A binder for this site on the EthD domain-containing protein from Halomonas had to cover a chemically mixed surface, where phenylalanine and isoleucine side chains lay among acidic residues and exposed backbone groups. Covering the nonpolar parts risked burying polar groups without a partner.

Target sequence: MIDILVMYPNRDGMTFDEGYYLNHHIPLAMRLLDDYGLKFIRVAKGAEHDSPFYLVTYMGFETKEVFNKAIDEVGSEIFEDISKFTNVEPLIQVGEPVVNDRMP

Starting design, a 71-residue minibinder: LERLERLVREISDSVIRARAKATVEMLRDNPGDPEMADLLRNSLDHLEEQHPDNAALAVFAAAAREEIARQ

In silico complex, binder last:
């Protein structure tokens, strides 16, 4: 399992079109990634006005190899869409789970 | 844009490589667009800030900035 965090930092002067993100960008990403073993997706907004991130999207893939193939084949198409909803460059972390207890 | 495509392939990290590839595609699809040029310069600045020790990215970013200026 490989876990992916896509994190949009809170920054002065940032814009973020939540409607586009939820109704267009997320469906686009799910459509493109569905054939590459996307296991789950969770989108969470920062719970406090001073949270470090405006929004974090959390995804899981079967393996690192599957994720790398997905990103090589469709990743650029997903990244091109970012400018349509935000002027913030996300931080992206590819994580290897070391504890996987009480997950749904 | 062939030089930029070659430089993208030299980036070993798949996520960084895909973000660089998106830059190339946006340049290809929006030649000479000043708003796109500003967006891409900002994107390159932030991407390098996130990966300050990635030499292949630095080479790509320099070449991409030259291409943006040429258009």

All structures and effects were computed rather than measured, with each effect taken from a prediction of the interface. The binder's second helix lay along the target's helical residues from F67 to E80, and its third helix reached toward the target loop around E89. A script chose the substitutions, and each step was compared with the working design, the best one up to that point.

The first step combined R17W and A22F in the second helix and came out far behind in the prediction. Binder R17 had formed a salt bridge with target D72, and A22 had sat against target S76 and F79. The variant could not be placed reliably on the target. Loss of the charge pair or crowding by the new rings could have been responsible, and the starting design was retained.

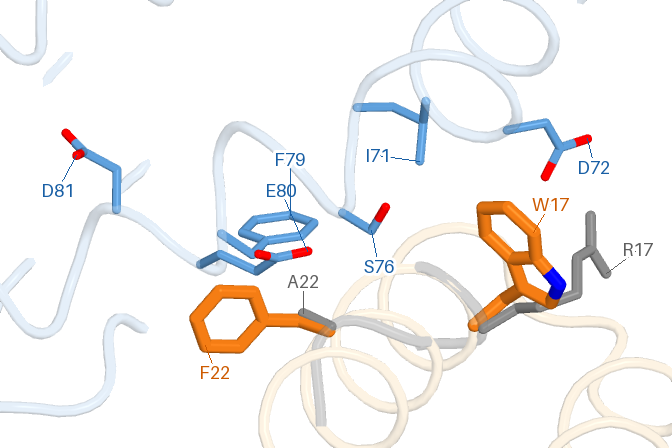
R17W and A22F are laid onto the earlier design's pose near target D72, S76 and F79, with old side chains gray, new ones orange and target residues blue. These views use one predicted model apiece and draw its polar contacts as dashes; the text follows the consensus of the predictions, so the two can differ.

With H46Q and Q50Y in the third helix, predicted affinity rose. Binder H46 had rested on target E89, while Q50 had touched target L91 and hydrogen-bonded to the P90 backbone. Both new side chains hydrogen-bonded to target R11 and the E89 backbone, and the tyrosine ring covered target E89, P90 and L91. Binder E49 also gained a salt bridge with target R11. This wider network probably explained the gain, and the pair entered the working design together.

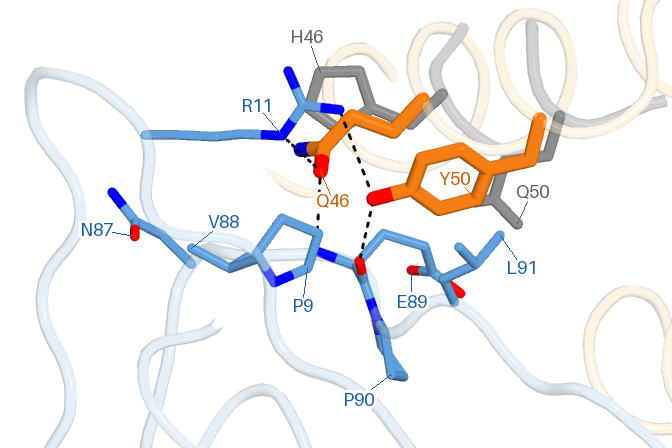
H46Q and Q50Y are shown with target R11, E89, P90 and L91.

V15R, in the second helix, had a strongly negative predicted effect. The valine had nestled against target F67 and I92. Arginine reached target F67, I71 and V94 and bonded to the I92 backbone, but binder S14 lost its hydrogen bond to target N68. Placing a charge among nonpolar side chains probably cost more than the new bond returned.

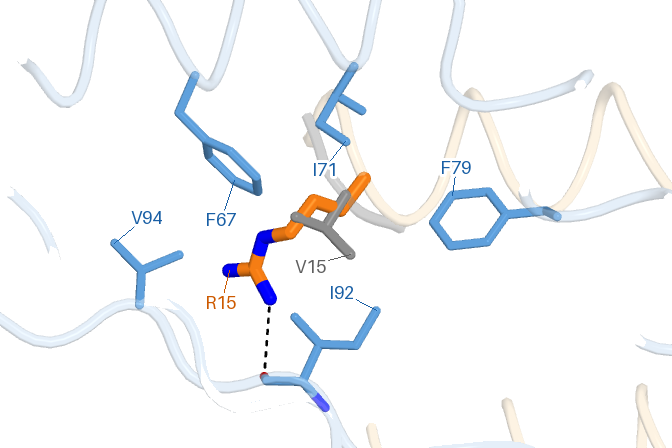
V15R is shown among target F67, I71, I92 and V94.

Predicted affinity fell steeply with E25V and Y50V. Binder position 25 touched target E80 with either side chain. Valine at 50, however, only grazed target L91 and could not replace the tyrosine's hydrogen bonds to target R11 and E89. That loss seemed the likelier cause, although it was not isolated.

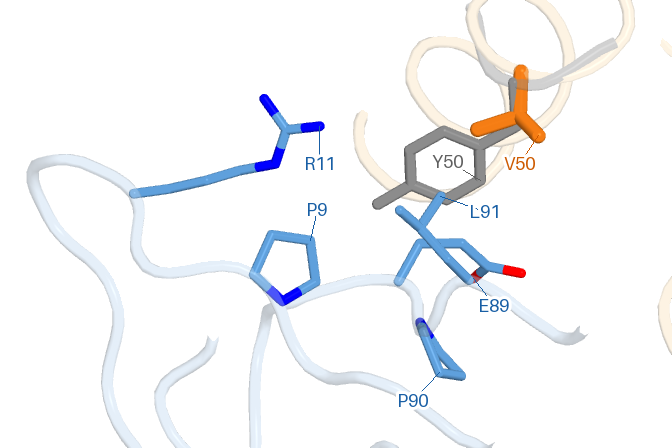
Y50V is shown beside target R11, E89, P90 and L91.

R19K and S43H, one in each contacting helix, left the prediction essentially level. Lysine preserved the arginine's salt bridge to target E89 and its contact with F79, adding contacts to target P90 and I92. Histidine, like serine, hydrogen-bonded to target E89, while binder Q46 exchanged its bond to target R11 for one to the N87 backbone. The main chemistry was conserved, and the working design stayed as it was.

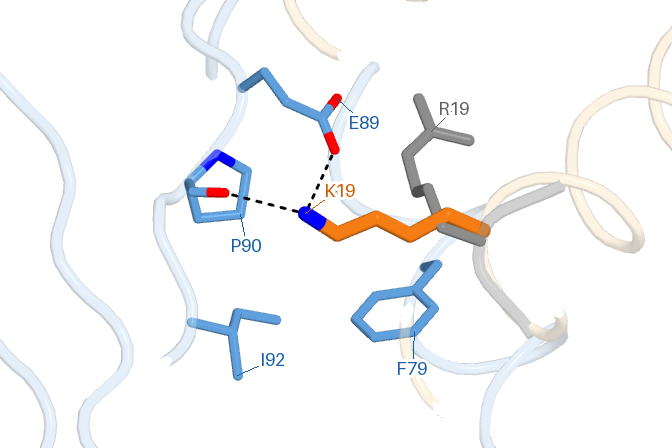
R19K is shown with target F79, E89, P90 and I92.

For R19Q with M26I, the predicted effect was neutral. Glutamine stayed against target F79 and replaced the salt bridge to target E89 with a hydrogen bond, while isoleucine touched target E80 as methionine had. A polar partner for the carboxylate apparently sufficed without a positive charge. Neither substitution was carried forward.

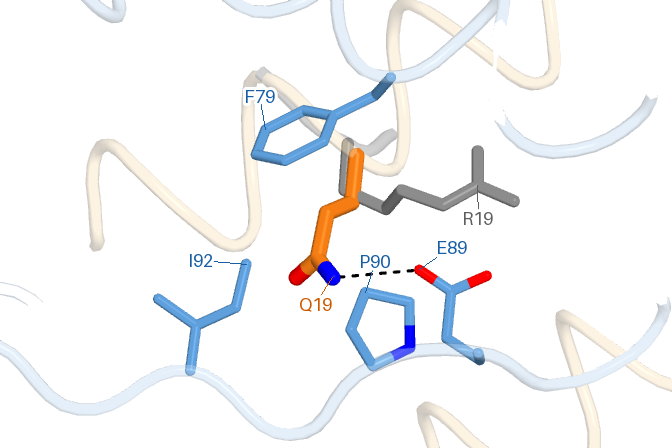
R19Q is shown near target F79 and E89.

The pairing of R19I with M26Y came out far behind in the prediction. Isoleucine kept the contact with target F79 but offered nothing to E89. Tyrosine merely brushed target E80 and S83, and binder L39 and L47 lost their contacts with target S83 and E89, respectively. Either substitution could have loosened the fit.

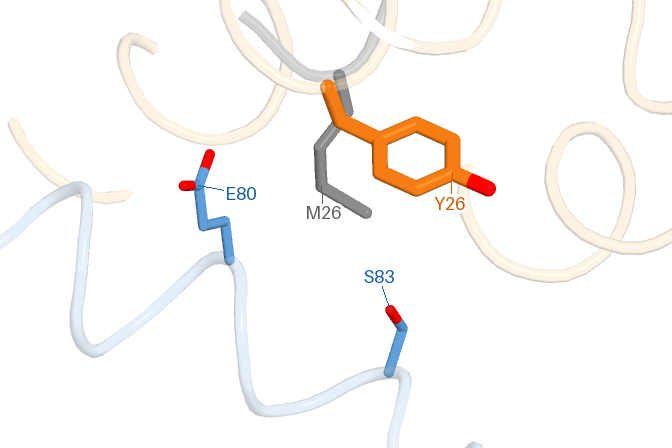
M26Y is shown near target E80 and S83.

S43E, in the third helix, made predicted affinity fall sharply. The serine hydroxyl had bonded to target E89, whereas glutamate put a second negative charge beside it. Repulsion was the likely cause, and binder N42 also lost a hydrogen bond to the target N87 backbone.

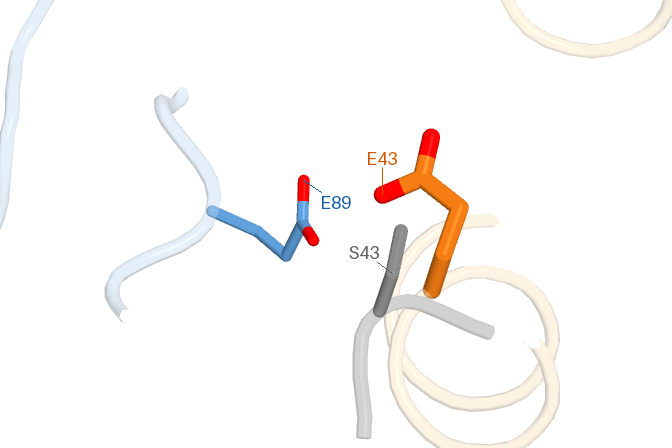
S43E is shown next to target E89.

The predicted effect of S14R with V15F was negative. Arginine traded the serine's hydrogen bond to target N68 for a salt bridge with target D72, and phenylalanine extended the valine's contacts to target I71, F79 and V94. Farther away, binder Q46 and Y50 both lost their hydrogen bonds to target R11. The larger side chains may have shifted the binder, gaining contact locally at the expense of the third helix.

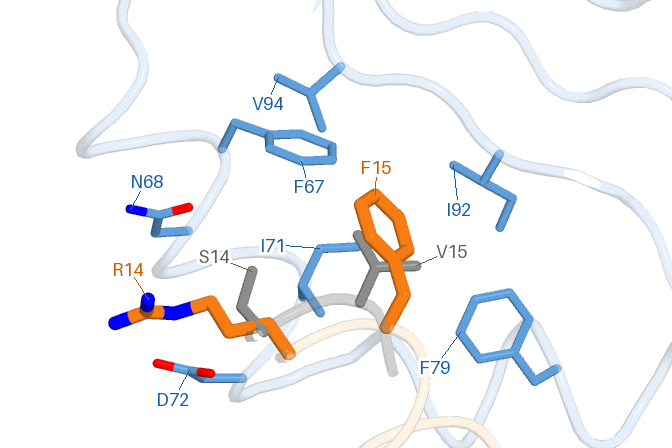
S14R and V15F are shown with target F67, N68, I71, D72, F79, I92 and V94.

S43F came out ahead in the prediction. The serine's hydrogen bond to target E89 gave way to a ring lying across target I82, S83, N87, V88 and E89, and binder L39 and Q46 drew closer to the same loop. Filling this space appeared to be worth more than the polar bond that serine or histidine had supplied. F43 joined the working design.

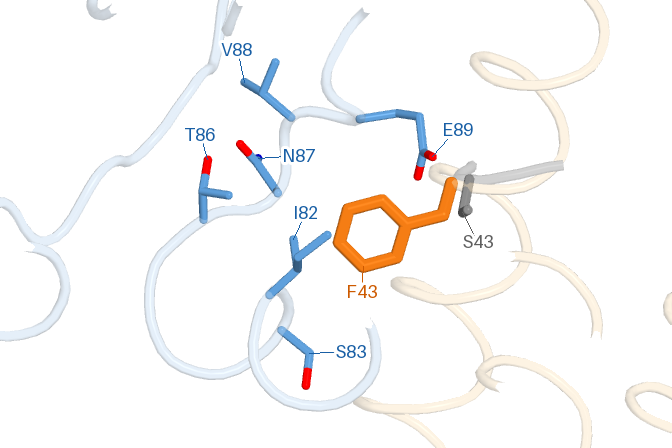
S43F is shown against target I82, S83, N87, V88 and E89.

Under A18Q and Q46T, predicted affinity fell a long way. Binder A18, in the second helix, had fitted against target I71, G75 and F79, and glutamine added target D72 in what was probably a tight space. Threonine touched only target E89, losing the reach of Q46 to R11, V88 and the loop backbone. Crowding at one position and shortening at the other were both plausible causes.

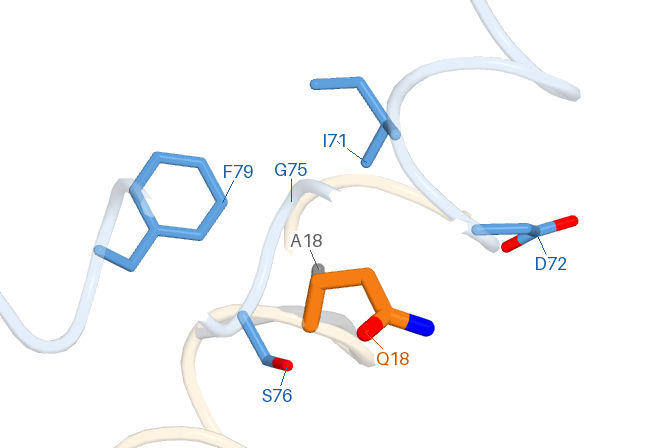
A18Q is shown with target I71, D72, G75 and F79.

A22P had a large negative effect in the prediction. Proline retained the alanine's contacts with target F79 and E80 but not S76, and binder A18, K21 and E25 each lost a contact along that target helix. Because proline lacks a backbone NH, it probably distorted the second helix.

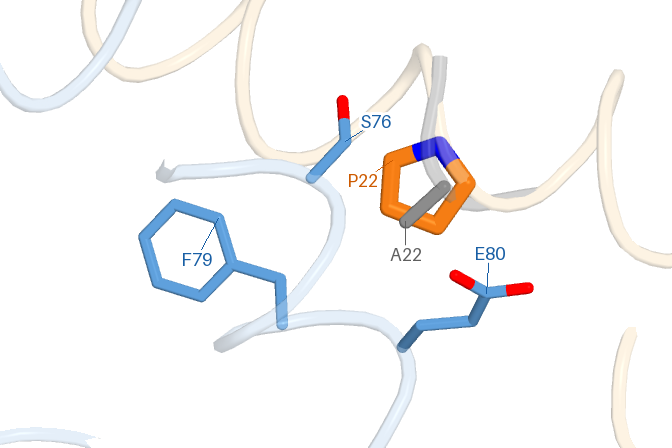
A22P is shown beside target S76, F79 and E80.

With Y50W, the design came out well behind in the prediction, by a large margin. Tryptophan still bonded to the target E89 backbone, lay against L91 and newly reached P9, but the tyrosine's hydrogen bond to target R11 disappeared, as did its contact with P90. Binder Q46 also lost its close fit against target R11. A larger ring seemed a poor replacement for a well-placed hydroxyl.

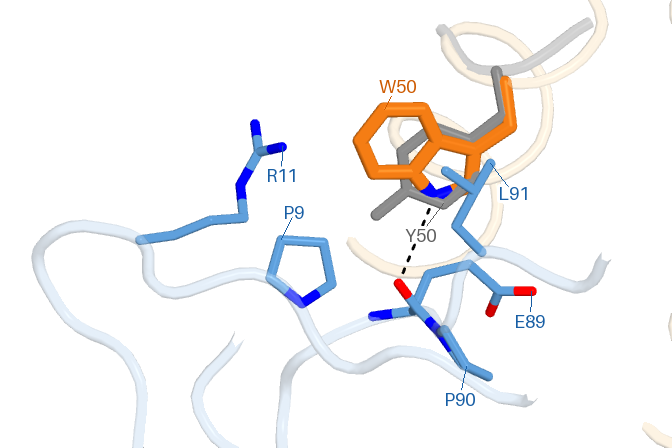
Y50W is shown with target P9, R11, E89, P90 and L91.

Predicted affinity fell drastically with A22L. Alanine had fitted against target S76, F79 and E80, whereas the leucine variant yielded no dependable model of the complex. Together with the earlier phenylalanine variant, this suggested that the helices approached too closely here for a bulky side chain.

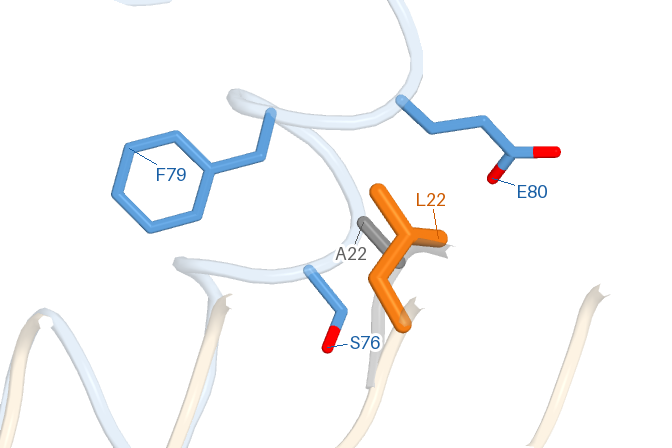
A22L is shown near target S76, F79 and E80.

R17A with R19I gave a strongly negative predicted effect. The salt bridges to target D72 and E89 both vanished: alanine made no consistent contact, and isoleucine touched only target F79. Binder F43, Q46 and L47 also lost contacts. Both variants containing I19 had now fared badly, consistent with a need for a polar group there, though each carried a second substitution.

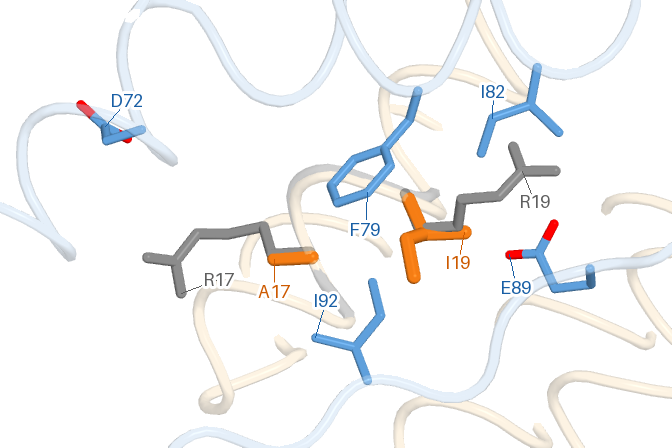
R17A and R19I are shown with target D72, F79 and E89.

S14N and M26N, toward opposite ends of the second helix, came out ahead in the prediction. N14 kept the serine's hydrogen bond to target N68 and added contact with target I71. N26 hydrogen-bonded to the backbone of target E80, a residue that methionine had only leaned on. Binder V15, R19 and M36 gained contacts with target F79, I82 and S83, respectively. The compact amides may have let the binder seat more closely, and both were kept without their contributions being separated.

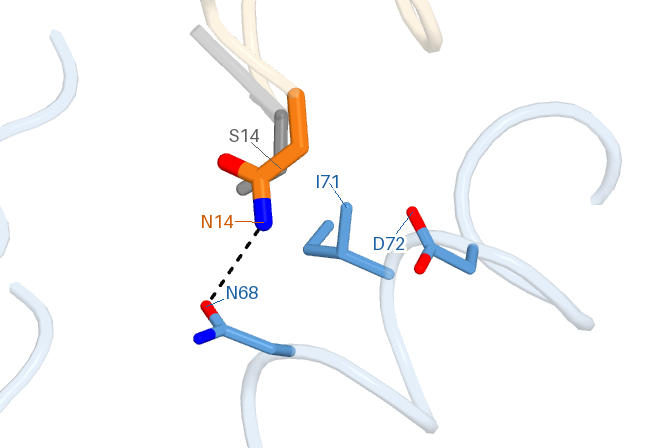
S14N is shown with target N68, I71 and D72.

The resulting design, carrying S14N, M26N, S43F, H46Q and Q50Y, was the best overall. It came out far ahead of the start in the prediction, with a confidently modelled interface.

Final sequence: LERLERLVREISDNVIRARAKATVENLRDNPGDPEMADLLRNFLDQLEEYHPDNAALAVFAAAAREEIARQ

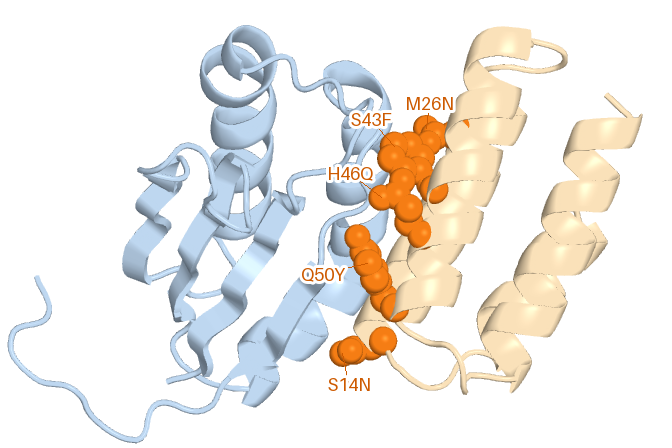
The whole final complex is shown with the target pale blue, the binder pale orange and the side chains that differ from the start as orange spheres.

On the binder's second helix, the predictions favored a modest nonpolar residue at 15 against target F67 and I92, and alanine at 22, and probably 18, against the target helix around F79. The preferred designs kept arginine at 17 opposite target D72 and a long polar side chain at 19 opposite target E89, where lysine and glutamine also appeared acceptable. Asparagines at 14 and 26 were favored as a pair. On the third helix, the predictions favored phenylalanine at 43 across target I82 and the adjoining loop, with glutamine at 46 and tyrosine at 50 bonding to target R11 and the loop backbone. They disfavored a charge at 15, bulk or proline at 22, an acid at 43, tryptophan at 50, and combinations that removed the polar reach of 17, 19, 46 or 50.